Q: The target is a BclA C-terminal domain-containing protein from Paenibacillus: MADFIFVNFVLVPGEVITNGSPIRIGDGIVTQQGSAIVRNNDTELNLTQAGFYLVNYSVSNFTPGNTRIETIINLRNTNLNETLAIGPSSTVSGDTVATAASTEILQAFSGINNIFKVLNHSNNNLTEGARINLTIFKIA

The starting design is a 66-residue minibinder: MYSLRILLKAKNPEKAKEKIIKILGPIADTPKIEKEGKITTYIFEDIENQEKAQKAAIEVIRELLQ

This is the structural model for those sequences.
Amino acid sequence: MADFIFVNFVLVPGEVITNGSPIRIGDGIVTQQGSAIVRNNDTELNLTQAGFYLVNYSVSNFTPGNTRIETIINLRNTNLNETLAIGPSSTVSGDTVATAASTEILQAFSGINNIFKVLNHSNNNLTEGARINLTIFKIA
Amino acid sequence: MYSLRILLKAKNPEKAKEKIIKILGPIADTPKIEKEGKITTYIFEDIENQEKAQKAAIEVIRELLQ
């Protein structure tokens, strides 16, 4: 069986994740298998083994602002203070309730900390009722 | 529309690009390509749905491991 992690949670009353802030994917772990993907803290996972990971995520049931919402996934080398992956992830429709979703192939490297985070770069707050789903599988 | 992003450091960057484009070209427009040092990120933003993106991602991984 592949090493994996499954994160799923809904923002609670009073919770706000402001634009630019990390999503608490470390607090929403439902299940995991193996040691290749481990929790560092409330907002960070570590990809502890070199190789290829398949990531699927969605952030749903949120109110879009008057602009598009983008969720950015960062993979950082904290030992070198280097950002390895930045870019637009997904876009949302013009609906009153939206979903941002993406699939990623991420290569993790030996000898560094491969820190995985999800940031809210949607130009809006994520508030109560927003649902986060994230799966990561180590494929190779 | 659905997106697929691929972040990697290829042993042979031109061969990897060829394989990625061969797989993704039929289902997406020309990717945005970003480089940071030795790491290349391919960004495909116009894939029809999640199933197509996931199938393509698995095929890319399989080809890159050869």

How does it sit?

A: Every pose and verdict here is a computer's prediction, with no laboratory measurement behind it. The binder's first strand runs alongside a target strand, and the backbones of binder Ser3, Arg5 and Leu7 hydrogen-bond to those of target Thr103, Ile105 and Gln107. The binder's second helix lies against target Phe52, Asn56, Ile105 and Ile139.

Q: One mutant carries Y2Q, I6V, L8S and Q54L. Binder Tyr2 lies along target Ala101 to Thr103, Ile6 touches target Ile105, Leu8 touches target Gln107, and Gln54 hydrogen-bonds to target Asn56. Is it predicted to bind better?

A: No, far worse, with no reliable pose. Three replacements trim nonpolar surface from the pairing strand and the fourth removes a hydrogen bond, so the losses may add up. The starting design remains the incumbent, the best so far.

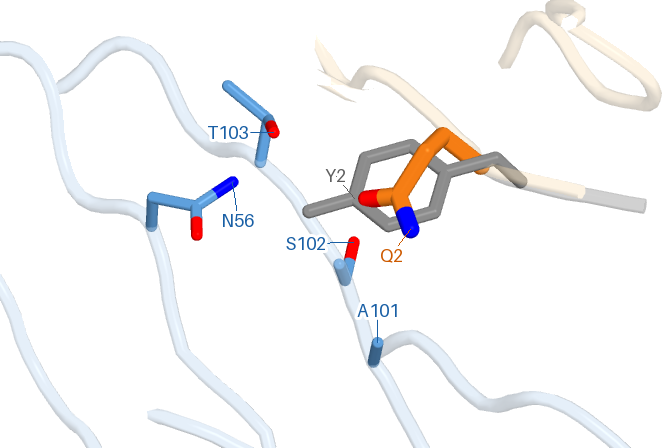
Y2Q near target Ala101, Ser102 and Thr103, with the old side chain gray, the new one orange and target residues blue. The close-ups each come from a single predicted structure, whose polar contacts are dashed; only those that persist from model to model count as bonds in the text.

Q: Next come L4F, L7Y and K9R. Binder Leu4 rests on target Thr103, Leu7 on target Leu84 and Leu106, and Lys9 on target Phe109. Is this a stronger binder?

A: No, it is predicted to be much weaker and finds no settled position. Each replacement keeps much of the old chemistry while adding bulk. Crowding is conceivable, but no contacts are available to explain the result.

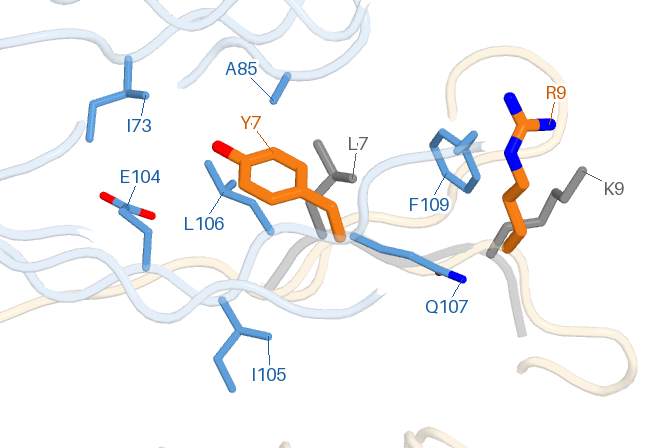
L7Y and K9R laid onto the earlier design's pose, near target Ile73, Leu106 and Phe109.

Q: Take R5Y, I6L, E36K and E45Q. Binder Arg5 forms a salt bridge with target Glu104, Ile6 meets target Ile105, and Glu36 and Glu45 just graze target Thr83 and Pro88. What are these likely to do to binding?

A: Likely diminish it sharply, leaving the pose uncertain. Tyrosine cannot supply arginine's positive charge, and leucine favors strands less than isoleucine does. Either could matter, though neither is tested alone.

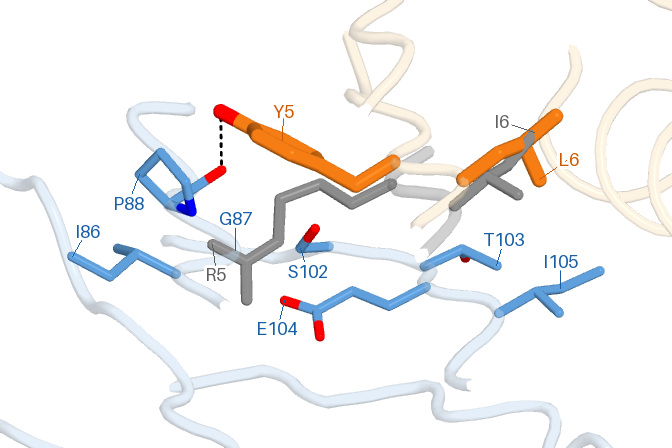
R5Y and I6L beside target Pro88, Glu104 and Ile105.

Q: Suppose L7Y, L8I, E36K and I61L are made. Binder Leu7 contacts target Leu84 and Leu106, Leu8 target Gln107, and Ile61 target Ile105 and Ile139, while Glu36 skims target Thr83. Would binding suffer?

A: No, predicted binding actually improves, and this becomes the incumbent. Binder Tyr7 keeps the backbone pairing and lies against target Leu75 and Leu106. Ile8 reaches target Phe52, Leu61 adds target Phe52 and Leu54, and Lys36 has no stable partner. Binder Ile39 loses target Leu84. Fuller coverage of the nonpolar patch around target Phe52 plausibly helps, but the credit belongs to the set.

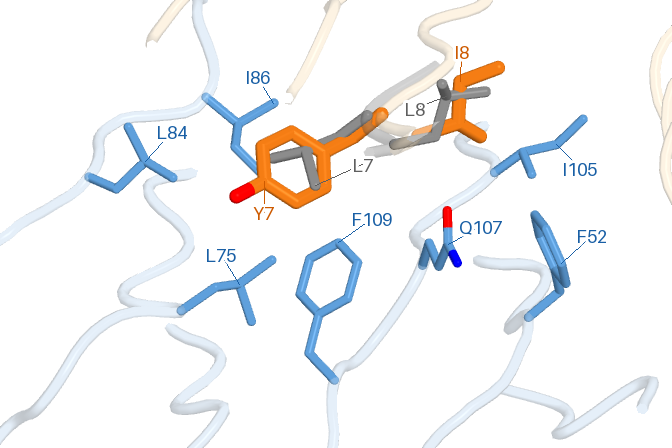
L7Y and L8I among target Phe52, Leu75 and Gln107.

Q: Now K9R and A53L. Binder Lys9 lies on target Phe109 and makes a backbone hydrogen bond to target Gln107, while Ala53 hardly reaches target Thr103. Does the binder do better with them?

A: Yes, it is predicted to bind better, and both are carried forward. Arg9 keeps lysine's contacts, and Leu53 now nestles against target Thr103. Binder Gln54 gains a hydrogen bond to that threonine and Leu64 meets target Phe52, although Gln54 packs less against target Asn56 and Ala57 leaves target Ile105. The longer leucine may fill a gap under the helix.

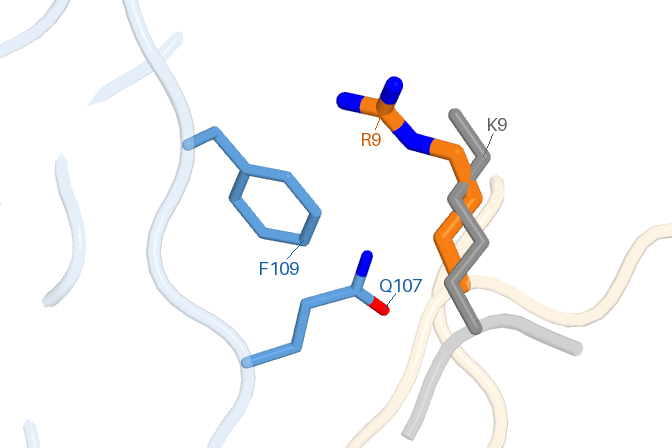
K9R next to target Gln107 and Phe109.

Q: Consider Y2K with K38R. Binder Tyr2 covers target Ala101, and Lys38 sits in a loop with no lasting target contact. Is this mutant stronger?

A: No, it is expected to be far weaker, without a dependable pose. K38R is conservative, so suspicion falls on trading the tyrosine ring for a flexible, charged chain. That would fit the earlier mutant containing Y2Q, though both carry other replacements.

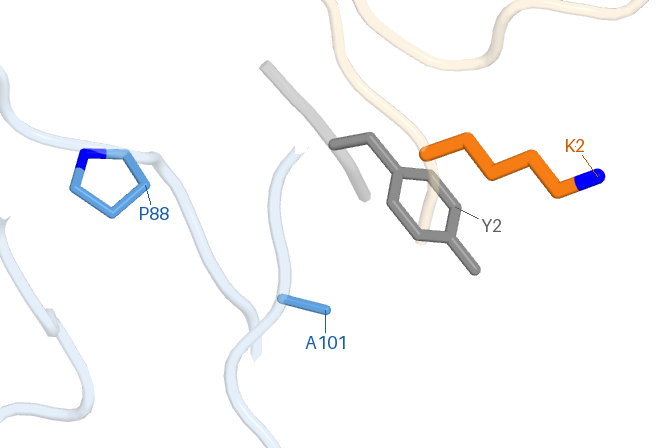
Y2K near target Pro88 and Ala101.

Q: In the incumbent, binder Lys36 now pairs with target Glu82, Ile39 touches target Phe109, and Leu61 sits among target Phe52, Leu54, Ile105 and Ile139. What are K36E, I39V and L61I likely to do?

A: Likely nothing much, so the incumbent stays. Glu36 gives up the salt bridge, Val39 shifts to target Leu84, and Ile61 loses target Leu54. Elsewhere, binder Arg9 takes over target Glu82 while Arg5 loses its bridge to target Glu104. Gains and losses seem to cancel.

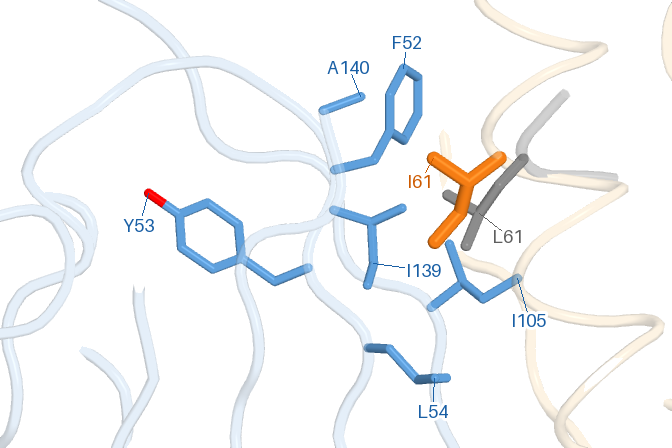
L61I among target Phe52, Leu54, Ile105 and Ile139.

Q: Binder Ser3 hydrogen-bonds to target Ser102 and pairs with target Thr103, while Leu24 and Ile43 make no consistent target contact. Would S3T, L24V and I43L hurt binding?

A: No, modelled binding improves, and all three join the incumbent. Thr3 keeps serine's bonds and adds a backbone hydrogen bond to target Ser102. Val24 and Leu43 still have no regular target partner. Threonine's preference for strands may help, as may altered packing within the binder, but the contacts explain little.

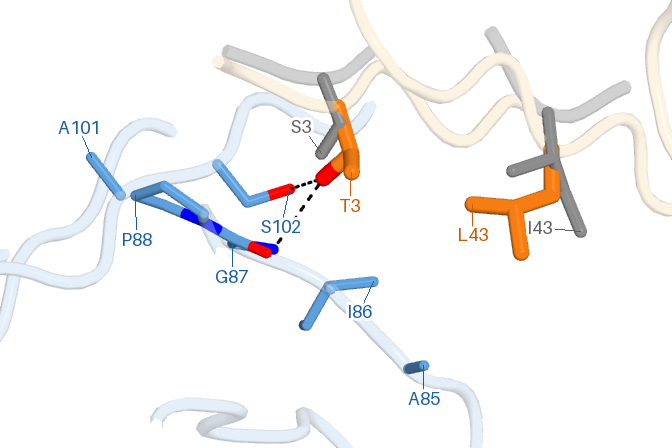
S3T and I43L near target Pro88, Ala101 and Ser102.

Q: Then T3S and Y7P. Binder Thr3 bonds to target Ser102 and Thr103, and Tyr7 touches target Leu75 and Leu106 while pairing with target Ile105 and Gln107. Is binding better?

A: No, the prediction is far worse, with no trustworthy pose. Serine has already served at position 3, making proline the likelier cause. It lacks the backbone NH needed for strand pairing, and the aromatic ring is lost too.

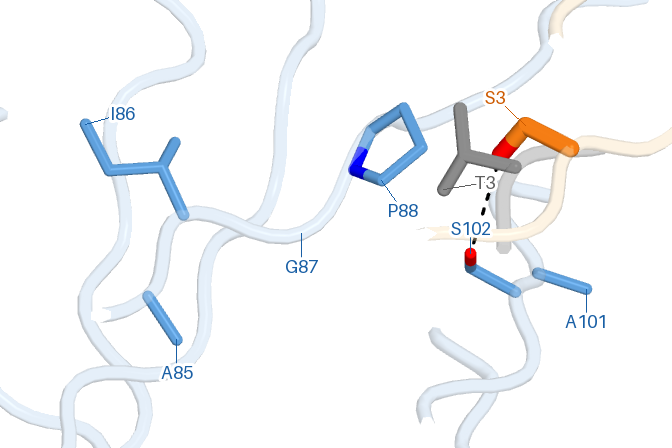
T3S near target Pro88, Ala101 and Ser102.

Q: What about R5N and L43I? Binder Arg5 bridges to target Glu104 and hydrogen-bonds to the backbone of target Thr71, while Leu43 has no firm contact. Is this a stronger binder?

A: No, it is predicted to be weaker. Asn5 preserves the strand pairing and hydrogen-bonds to target Glu104 and the backbone of target Pro88, which Ile43 also touches. New contacts appear elsewhere too, but the salt bridge and the Thr71 bond are gone. A short, neutral amide probably serves this acidic spot less well than arginine.

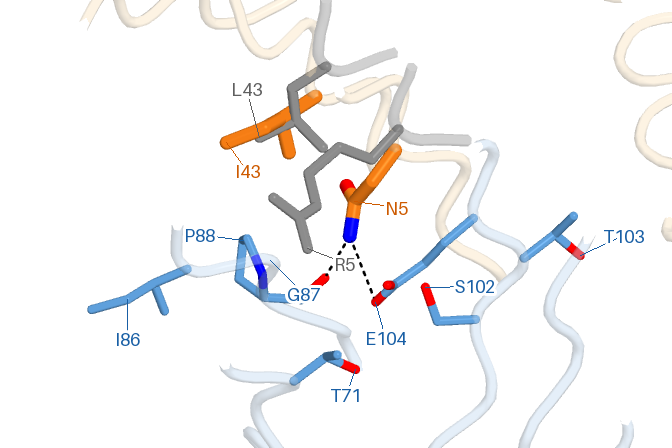
R5N and L43I around target Thr71, Pro88 and Glu104.

Q: Another mutant combines R5P, Y7D, I8R and R9Q. Binder Arg5 engages target Glu104, Tyr7 target Leu75 and Leu106, Ile8 target Phe52, and Arg9 target Phe109. What is the likely effect on binding?

A: It likely falls steeply, and no convincing pose emerges. Proline removes both a backbone donor and the salt bridge, while Asp7 and Arg8 put charges where nonpolar groups meet. Any of these might be enough.

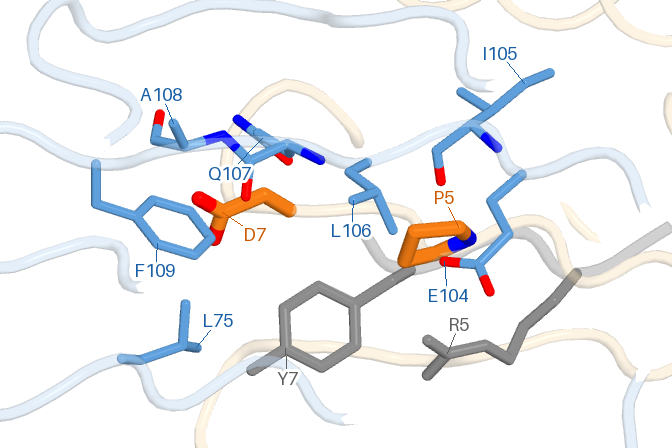
R5P and Y7D laid onto the earlier design's pose, near target Leu75, Glu104 and Leu106.

Q: Binder Ile39 leans on target Phe109, and Gln54 hydrogen-bonds to target Asn56 and Thr103. With I39K and Q54A, would binding suffer?

A: Yes, it is expected to suffer. Lys39 still touches target Phe109, as binder Tyr7 now does, but Ala54 holds on to nothing. Binder Leu61 also slips off target Phe52 and Leu54, and Tyr2 off target Ala101. Glutamine's bonds may help seat the helix, although I39K could contribute to the loss.

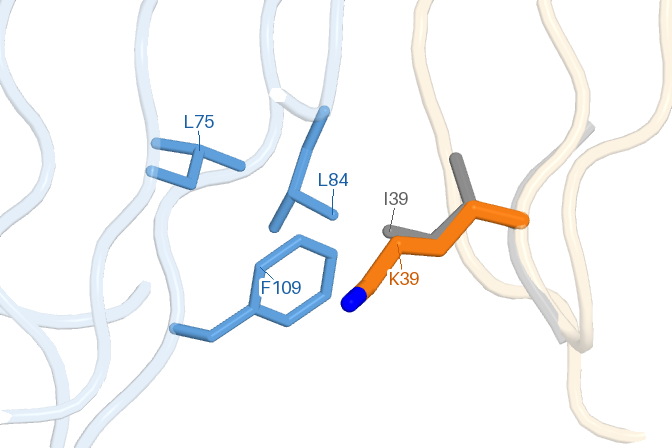
I39K near target Leu75, Leu84 and Phe109.

Q: Binder Val60 touches target Ile105, and Leu61 fits among target Phe52, Leu54, Ile105 and Ile139. Do V60L and L61K make it bind better?

A: No, computed binding is much worse and the placement is unreliable. Lysine would bury a charge among nonpolar side chains, a plausible cause, though the larger Leu60 might also crowd the site.

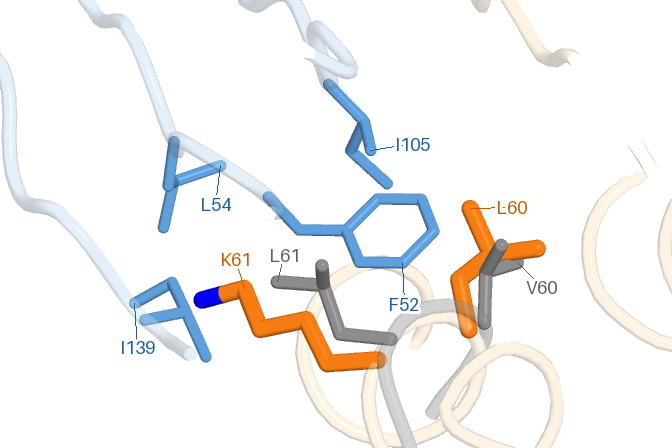
L61K and V60L laid onto the earlier design's pose, among target Phe52, Leu54, Ile105 and Ile139.

Q: L61F changes that same binder leucine, and L4A changes Leu4, which rests on target Thr103. Is a mutant with both stronger?

A: No, it is predicted to be far weaker, with no clear docking position. A rigid ring may not fit where leucine and isoleucine do, and alanine may leave a hollow at position 4. The two effects cannot be separated.

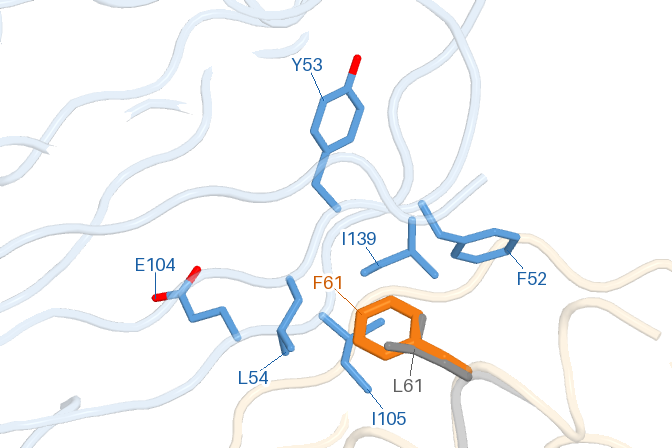
L61F laid onto the earlier design's pose, among target Phe52, Leu54, Ile105 and Ile139.

Q: Take T3S with L4F. Binder Thr3 bonds to target Ser102 and Thr103, and Leu4 contacts target Thr103. What is this likely to do to binding?

A: Likely enhance it, making this the incumbent. Ser3 extends the backbone pairing to target Ala101, and Phe4 spans target Thr103 and Ile105, suggesting better coverage of the strand. The design now holds L4F, L7Y and K9R, which together fared so poorly in the starting design. Their effect apparently depends on the surrounding residues.

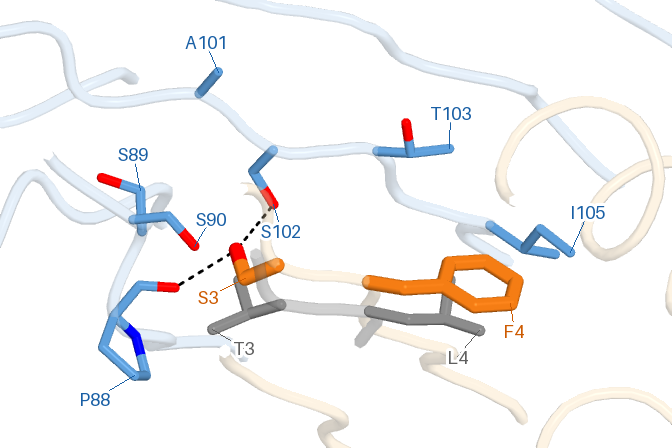
T3S and L4F beside target Ala101, Ser102, Thr103 and Ile105.

Q: Binder Ile8 sits against target Phe52, and Lys36 forms a salt bridge with target Glu82. Would I8K and K36R harm binding?

A: Yes, predicted binding drops heavily, and no pose is secure. Arginine keeps the charge at position 36, where even glutamate has been tolerated. Lysine in place of the nonpolar Ile8 is the better suspect, consistent with the mutants containing serine or arginine there.

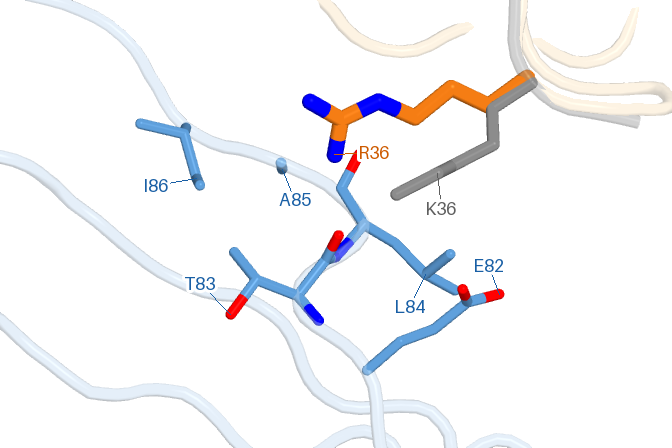
K36R laid onto the earlier design's pose, near target Glu82, Thr83 and Leu84.

Q: Now R5E, L43A and L64F. Binder Arg5 contacts target Thr71, Ala85 and Glu104, Leu43 has no persistent target contact, and Leu64 touches target Phe52. Does the binder do better?

A: No, it is predicted to do far worse, with its position unresolved. Glu5 would face target Glu104 with a like charge, which probably repels. Ala43 could also loosen the binder's fold, and Phe64 could crowd the interface.

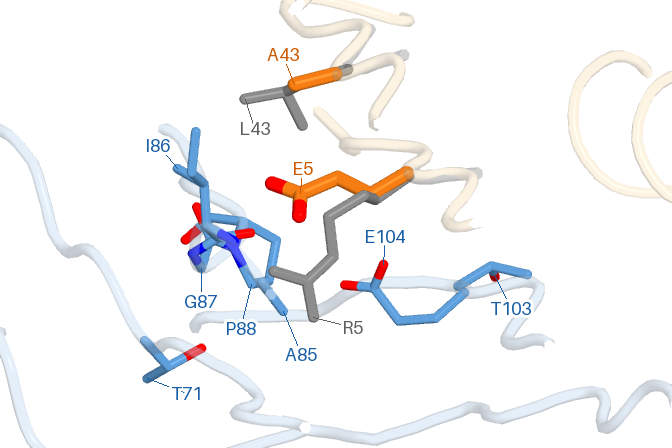
R5E and L43A near target Thr71, Pro88 and Glu104.

Q: Which design is best overall?

A: The incumbent produced by T3S and L4F, which has a confidently modelled interface and is predicted to bind far better than the start. It carries L4F, L7Y, L8I, K9R, L24V, E36K, I43L, A53L and I61L: MYSFRIYIRAKNPEKAKEKIIKIVGPIADTPKIEKKGKITTYLFEDIENQEKLQKAAIEVLRELLQ

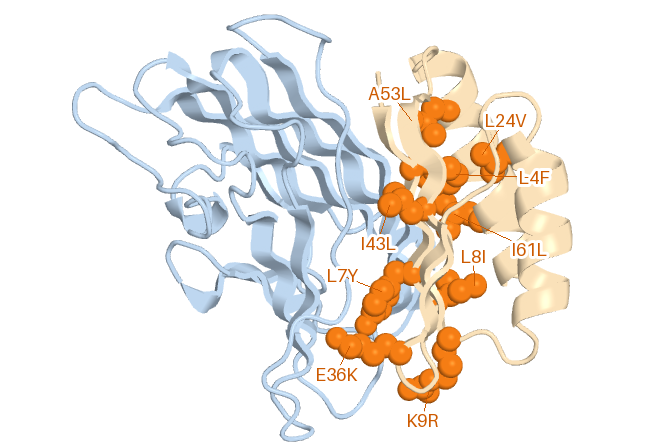
The final complex, with the target pale blue, the binder pale orange and side chains that differ from the start as orange spheres.

Q: What does this target want from a binder?

A: The predictions favor an unbroken strand pairing with target Ala101 through Gln107. On that binder strand, they favor tyrosine at 2, serine or threonine at 3, and arginine at 5 facing target Glu104. Large nonpolar groups suit the rest: Phe4 and Ile6 on target Ile105, Tyr7 against target Ile73 and Leu106, and Ile8 on target Phe52, with Arg9 lying on target Phe109.

On the binder's helix, they favor Leu53 on target Thr103, Gln54 bonding to target Asn56 and Thr103, and aliphatic residues at 60, 61, 64 and 65 over the patch formed by target Phe52, Leu54, Ile105 and Ile139. Binder position 36 appears more forgiving.

They argue against proline in the pairing strand, losing Tyr2, Arg5 or Gln54, charges at binder positions 7, 8 or 61, and an aromatic ring at 61. Every mutant changes several residues at once, so each preference is an inference.